# A nanobody against PTS sugar transporter subunit IIA from Helcococcus kunzii

Target sequence: MDKNLISIGFNAKGKEEAIREAGRLLKDNGYCNENYVDSMVETEKKLGPYIVITKNIAMPHARPEDGAKKSGFSIVRLKEPIEFGNKENDPVKVVIGLCAFTNEEHVNTMSQIAEMMLNPEKTEIIFNGDIEEFSKI

Starting nanobody (VHH): QVQLVESGGGLVQPGGSLRLSCAASRSISDLLFVGWYRQAPGKERESVASHWSTGSTNYADSVKGRFTISRDNAKNTVYLQMNSLKPEDTAVYYCTTIDRRNFHISWGQGTQVTVSS

Predicted complex (target, then binder):
Amino acid sequence: MDKNLISIGFNAKGKEEAIREAGRLLKDNGYCNENYVDSMVETEKKLGPYIVITKNIAMPHARPEDGAKKSGFSIVRLKEPIEFGNKENDPVKVVIGLCAFTNEEHVNTMSQIAEMMLNPEKTEIIFNGDIEEFSKI
Amino acid sequence: QVQLVESGGGLVQPGGSLRLSCAASRSISDLLFVGWYRQAPGKERESVASHWSTGSTNYADSVKGRFTISRDNAKNTVYLQMNSLKPEDTAVYYCTTIDRRNFHISWGQGTQVTVSS
């Protein structure tokens, strides 16, 4: 995984800042525009804790028409866990920003994320690995 | 939230067959991913078979040619056909899904498969 899409130990004051860092990594690396990042935040406001997709992981996203340019994802490991309001899955330790350009690319990107979250070795890297270990993702 | 109920486990002799079922509380056409995982005593949980909404299917090397994942959209059910069972297939088998719309990951409670003479 490209280390420019990874932020380890990010000190977020709240869930919006965490979402914006995940979006910033995508924007700064050419995956989306600023409107997409704004839309990720607005989607969380509408859906609330539904973006907390499994234990300790939130996956904010927006629609391709909101400003996606190419498909990919970012990983933000928070310095301190944050309550997003999902009783089953909180606190959030990792935020995965999702950007998909087409429906087909969306599935391919989700395949990579799912393998990452459903494989114990890759899960260990996401929560506890150093930056060099992310090459294994 | 998708609720998953596995069934079809049990005791079987080596060389035998079992068919596991995973009933979903919502339409399985709304699922991005369905998968079967297993965990033997003292071991980590491992992927057995998976099926993606694109039609892509993957199997662990240890089960290729013996196990088949399939789905019946009308019954909202995912299946794992297990043939030529071996003692090393003994495990609790779990169904897992990813919701296409909100990307939530759901797990069933598991069903025991025991292969012994």

The site combined a helical face of the target, running from H106 to L118, with a stretch around Y50, I53 and T54 and a neighboring patch formed by M59, H61 and L98. The binder met the helical face with all three CDRs and its framework residues Y37 and W107, while CDR3 also reached the other two regions. Numbering is sequential along each chain and follows no antibody scheme.

All structures and effects described here came from a structure prediction model rather than measurement, and real binding may differ. Each round mutated the reference, meaning the best design up to that point.

## The CDR3 loop

Round 1 paired N102D with F103N. The binder's N102 had only grazed target Y50 and I53, while F103 lay among target M59, H61, L98, H106 and M110. What the pair did to predicted binding was weaken it, and the variant had no reliable pose. A small polar asparagine probably suited that largely hydrophobic pocket poorly, though the new charge at 102 may also have contributed.

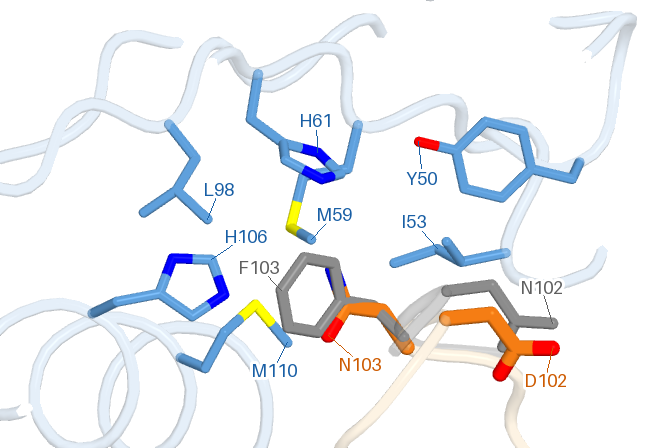
F103N and N102D near target Y50, I53, M59, H61 and M110, with old side chains in gray, new ones in orange and target residues in blue. Each close-up shows one of several predicted models, with close polar atoms joined by dashes; some don't hold up in repeat predictions, and the text doesn't count them.

Round 2 tested F103R alone, replacing the same ring in the pocket. In this model, it appeared to leave the binder worse at binding the target, again without a trustworthy pose. Arginine is long enough to reach in, but burying its charge beside methionine and leucine was probably costly.

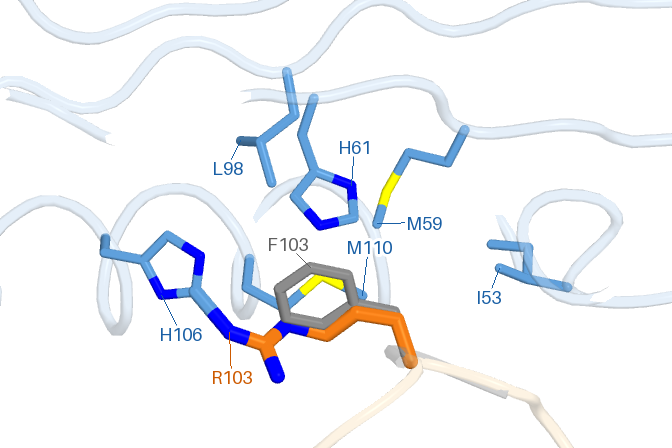
F103R with target M59, H61, L98, H106 and M110.

Round 3 combined F103M with I105S. The binder's I105 had formed a backbone-to-backbone hydrogen bond with target I53 and rested against target T54, M117 and L118. My guess from the predictions was that the pair weakened binding. The model could not place the variant with confidence. Losing either the ring at 103 or the hydrophobic side chain at 105 could have been responsible.

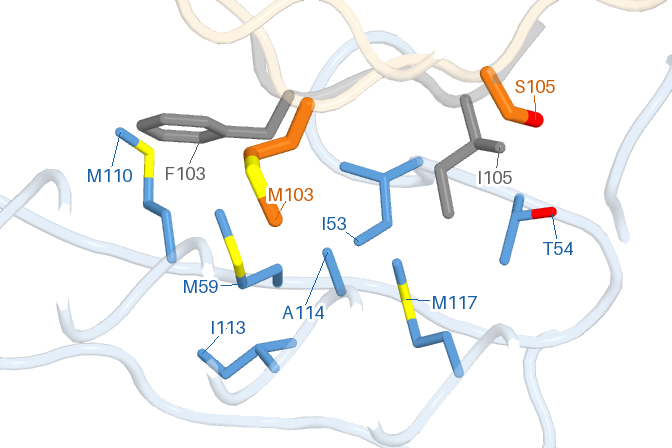
F103M and I105S with target I53, T54, M59, M110 and M117.

## The helical face and the stretch around Y50

Round 4 introduced L32F in CDR1 and S53K in CDR2. The binder's L32 had leaned on target M110, and S53 had just brushed target V107. In silico, the variant's affinity was about on par with the reference, so the starting design stayed. F32 reached both V107 and M110, while K53 found no lasting partner. There seemed to be room for a larger hydrophobe at 32, although opposing effects of the two mutations could have canceled.

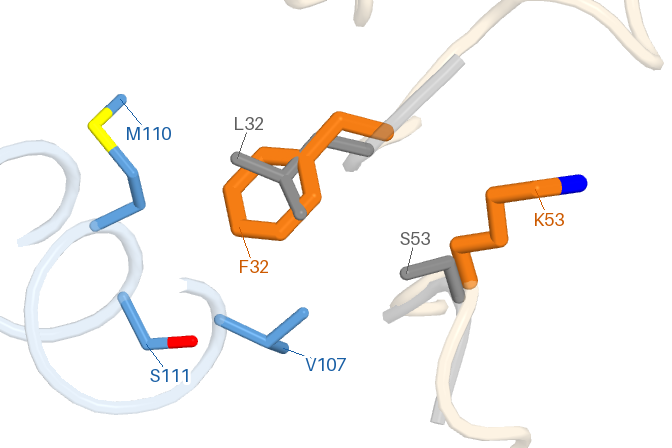
L32F and S53K with target V107, M110 and S111.

Round 5 brought T54N and H104Q. The binder's T54 had touched target V107, and H104 had lain against target Y50 and I53, hydrogen bonding to the Y50 backbone. What these mutations did to computed binding was strengthen it, and both entered the reference. N54 still touched V107. Q104 kept the histidine's contacts and added a hydrogen bond to the backbone of target V52, while the binder's I98 shifted from target A114 to M110. A flexible amide that donates and accepts hydrogen bonds plausibly suited this exposed backbone, but neither mutation was tested alone.

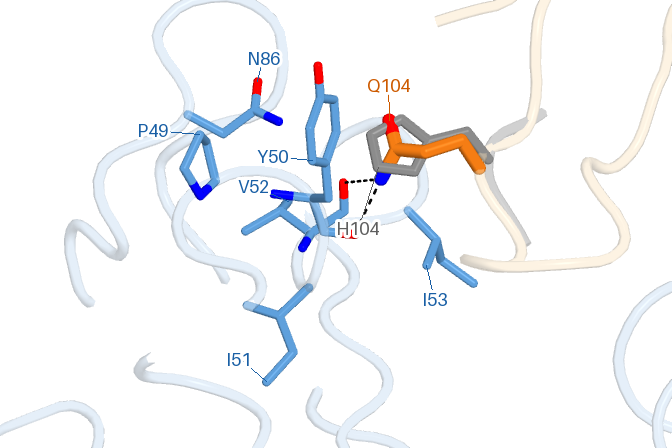
H104Q with target Y50, I51, V52 and I53.

Round 6 tried I105W, enlarging the residue that paired with the target's I53 backbone and touched its T54, M117 and L118. In this model, the mutation appeared to make the binder bind less well. W105 touched target I53 and A114, but the backbone hydrogen bond was gone and the pose had shifted. The binder's F103 lost target L98, L32 lost target V107, and Q1 lost a hydrogen bond to target E88. The indole was probably too bulky to let the backbones stay together.

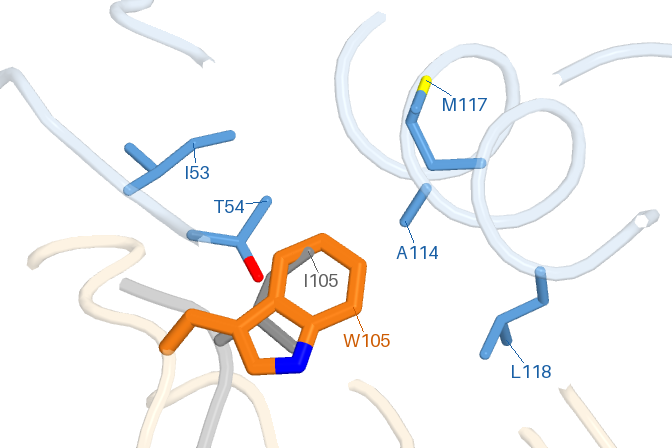
I105W with target I53, T54, A114, M117 and L118.

Round 7 made N102Q, lengthening a binder side chain that had only skimmed target L47, Y50 and I53. My guess, going by the model, was that it weakened binding. Q102 settled against Y50 and F103 gained target I53 and I113, but the Q1 hydrogen bond and the contact of L32 with target V107 disappeared, and I98 moved back to target A114. These exchanges did not clearly explain the decline.

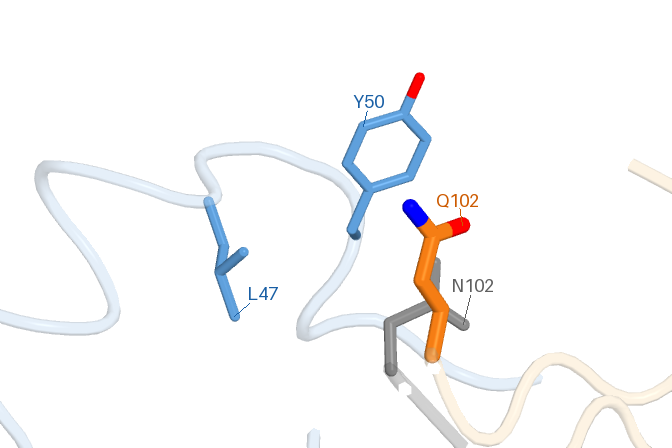
N102Q with target L47 and Y50.

## The pocket at H106 and its surroundings

Round 8 tested F103Y, adding a hydroxyl to the ring that sat among target M59, H61, L98, H106 and M110. In silico, affinity improved over the reference, and Y103 was carried forward. It kept all those contacts and formed a hydrogen bond with H106, although the binder's L32 let go of target V107 and I98 of target M110. Tyrosine seemed to satisfy both sides of the pocket's chemistry, with a ring for the hydrophobic walls and a polar tip for the histidine.

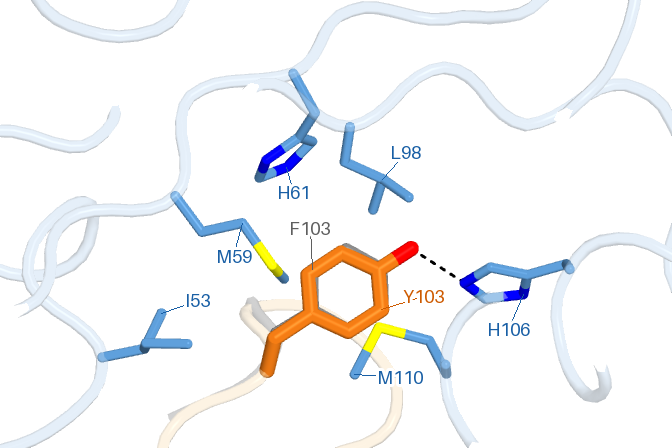
F103Y with target M59, H61, L98, H106 and M110.

Round 9 combined L32I with Y103F, changing the binder's leucine on target M110 and its tyrosine bonded to target H106. What the pair did to modelled binding was weaken it. I32 still touched M110, as did the binder's I98, and F103 filled the pocket without the hydrogen bond. Given the previous round, the missing hydroxyl was a likely cause, though a cost from I32 could not be excluded.

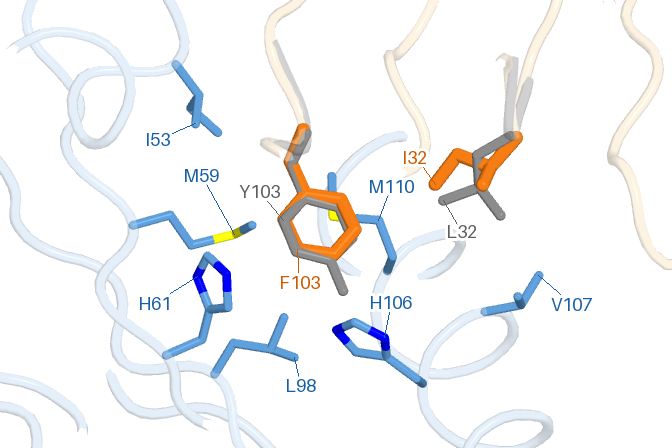
Y103F and L32I with target M59, H61, H106, V107 and M110.

Round 10 introduced I98P at a CDR3 residue that made only glancing contact with target M110 and A114. In this model, it appeared to leave the binder far worse at binding, with no dependable pose. So little direct contact could hardly account for that. Proline restricts the backbone and lacks an amide hydrogen, so it may have distorted the loop that presents residues 103 to 105.

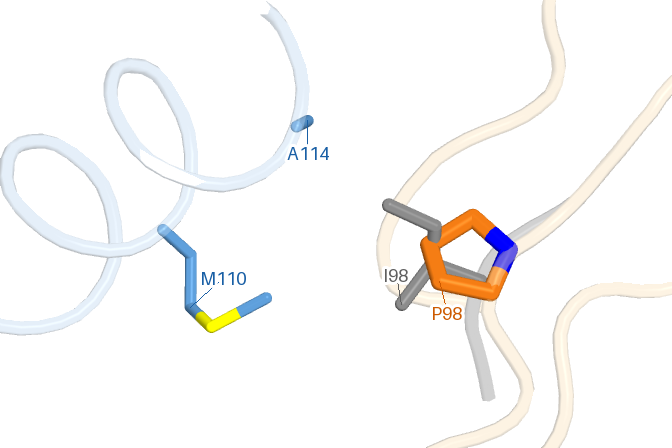
I98P with target M110 and A114, the variant superimposed on the earlier design's pose.

## CDR3 beside target Y50 and I53

Round 11 tried Q104I. The binder's glutamine had hydrogen bonded to the backbone of target Y50 and V52 and lain against Y50 and I53. My guess from the computed result was that the mutation weakened binding. I104 retained only the contact with Y50. A purely hydrocarbon side chain cannot make hydrogen bonds, and this one apparently offered nothing in their place.

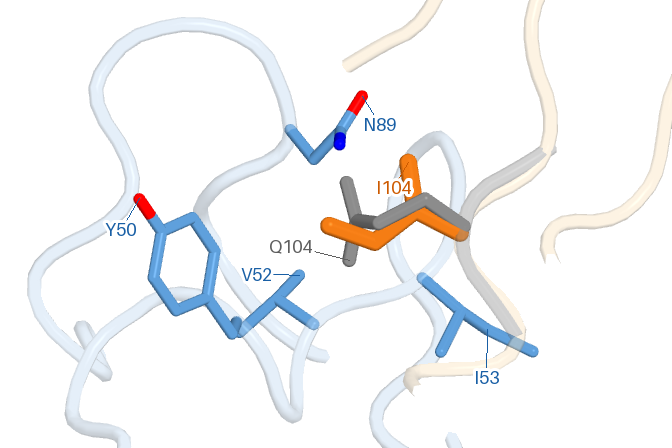
Q104I with target Y50, V52, I53 and N89.

Round 12 paired R100Q with I105V. The binder's R100 had no persistent target contact, while I105 held its backbone bond to target I53 and touched target T54, M117 and L118. In silico, the variant's affinity rose above the reference, and both mutations were kept. Q100 also stayed clear of the target. V105 preserved the backbone bond and the T54 contact but no longer reached M117 or L118. Fewer contacts did not explain the gain. A compact branched residue may have eased the backbone pairing, or removing the charge at 100 may have helped.

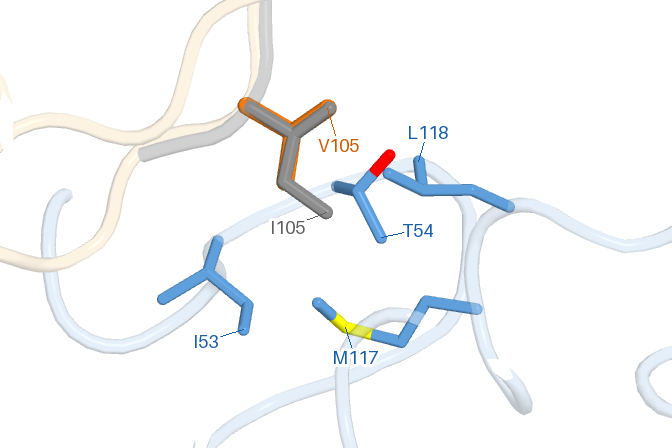
I105V with target I53, T54, M117 and L118.

Round 13 brought N54T and N102K. The binder's N54 had rested on target V107, and N102 had lightly brushed target Y50 and I53. What the pair did to expected binding was weaken it. T54 kept the V107 contact, and K102 lay against Y50. As with glutamine earlier, a longer residue at 102 reached Y50 without apparent benefit, although the return to threonine may have shared the blame.

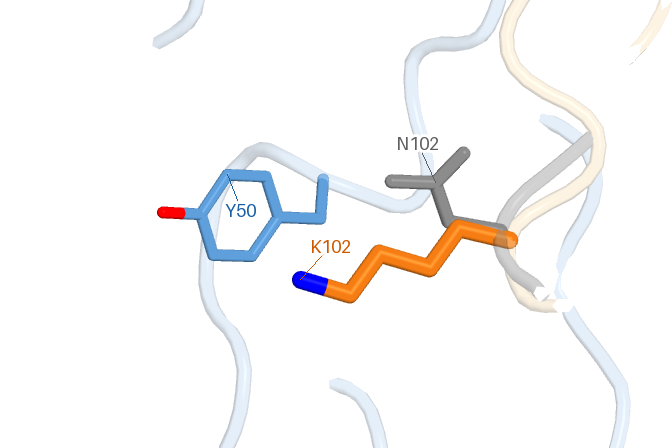
N102K with target Y50.

## Around target M110

Round 14 tested Y103M, replacing the binder's ring that touched target M59, H61, L98, H106 and M110 and hydrogen bonded to H106. In this model, the binder appeared far worse at binding the target. M103 kept M59 and M110 but otherwise turned to target I53, I113 and A114. The binder's W52 traded target V107 and M110 for E115, and Y37 lost target L118 as I98 picked up A114 and L118. Hydrophobicity alone seemed insufficient here, and a rigid aromatic ring probably held the wider interface in register.

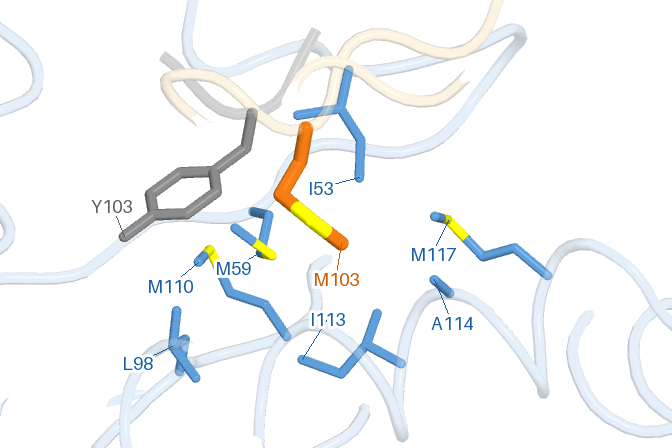
Y103M with target I53, M59, M110, I113 and A114.

Round 15 made L32T at the CDR1 residue resting on target M110. My guess, based on the prediction, was that it greatly weakened binding. T32 had no stable target contact. The binder's I98 moved onto M110, but W52 lost target V107 and Y103 lost target L98. Leucine, isoleucine and phenylalanine had all reached M110, so threonine was probably too small and polar to cover it and support the neighboring contacts.

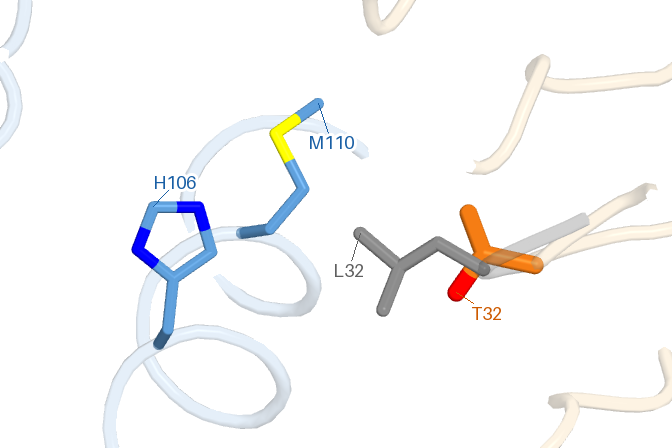
L32T with target H106 and M110.

## Position 104 and the CDR2 loop

Round 16 tried Q104Y, replacing the binder's amide that bonded to the backbone of target Y50 and V52. In silico, affinity was roughly level with the reference, which kept Q104. Y104 still lay against target Y50 and I53, but hydrogen bonded to target N86 and N89 instead. The new bonds plausibly compensated for the old ones, an exchange unavailable to isoleucine.

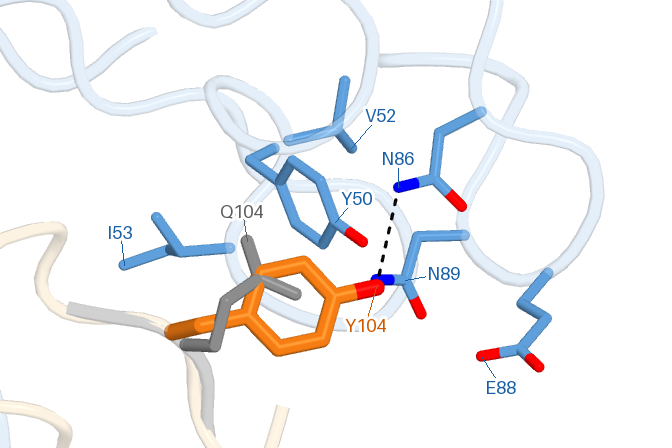
Q104Y with target Y50, V52, I53, N86 and N89.

Round 17 introduced N54D at the binder residue touching target V107. What it did to predicted binding was leave it about as it was, and N54 stayed. D54 made the same contact. Aspartate is close to asparagine in shape, and its charge may have remained exposed to solvent.

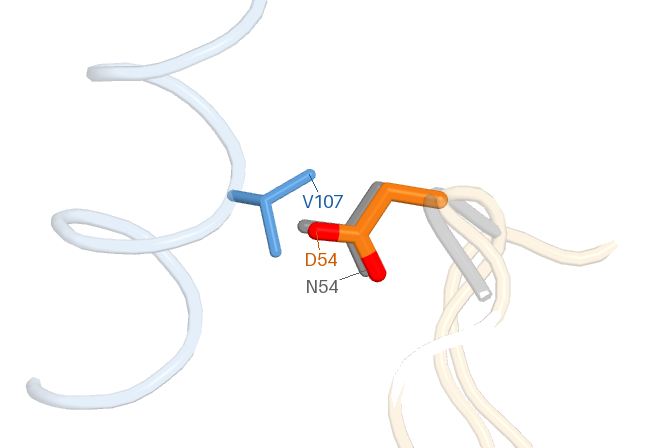
N54D with target V107.

Round 18 combined W52V with N54K. The binder's W52 had spanned target V107, M110, S111 and A114, with N54 beside it on V107. In this model, the pair appeared to leave the binder much poorer at binding. V52 touched only S111 and K54 had no consistent contact, while the binder's F33 and I98 moved onto A114. Losing the broad indole surface was a likely cause, but the lysine's share could not be separated.

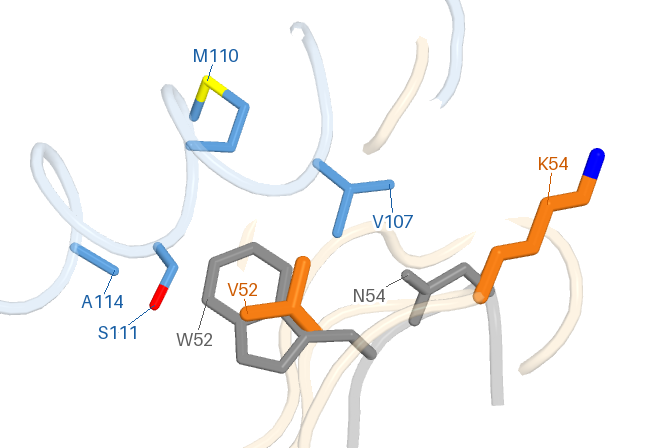
W52V and N54K with target V107, M110, S111 and A114.

## The complex as a whole

The best design was the one from round 12, carrying T54N, R100Q, F103Y, H104Q and I105V. It was predicted to bind far better than the starting nanobody, with a confidently modelled interface.

Final sequence: QVQLVESGGGLVQPGGSLRLSCAASRSISDLLFVGWYRQAPGKERESVASHWSNGSTNYADSVKGRFTISRDNAKNTVYLQMNSLKPEDTAVYYCTTIDQRNYQVSWGQGTQVTVSS

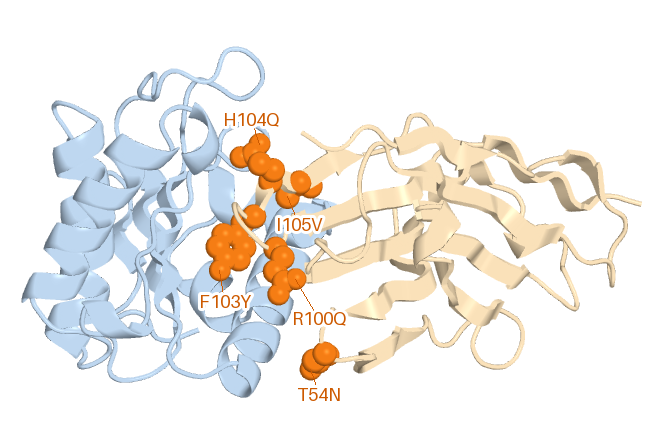
The final complex, with the target in pale blue, the binder in pale orange and side chains that differ from the start as orange spheres.

## What this target wants from a binder

The predictions favored an aromatic ring at binder position 103, ideally tyrosine, to fill the target's M59, H61, L98, H106 and M110 pocket and hydrogen bond to H106. At 104 they favored a hydrogen-bonding side chain, with glutamine and tyrosine doing about equally well. At 105 they favored a compact branched hydrophobe that preserved the backbone pairing with target I53.

On the helical face, the favored designs kept a sizable hydrophobe at binder position 32 against target M110, the broad W52 across V107 to A114, and asparagine or aspartate at 54. The binder's F33, Y37, T96 and W107 gathered around target L118, and R45 touched target P120, but none of these was varied.

The predictions argued against non-aromatic residues at binder position 103, isoleucine at 104, tryptophan at 105, proline at 98 and threonine at 32. Less firmly, they also disfavored longer side chains at 102 and shrinking W52.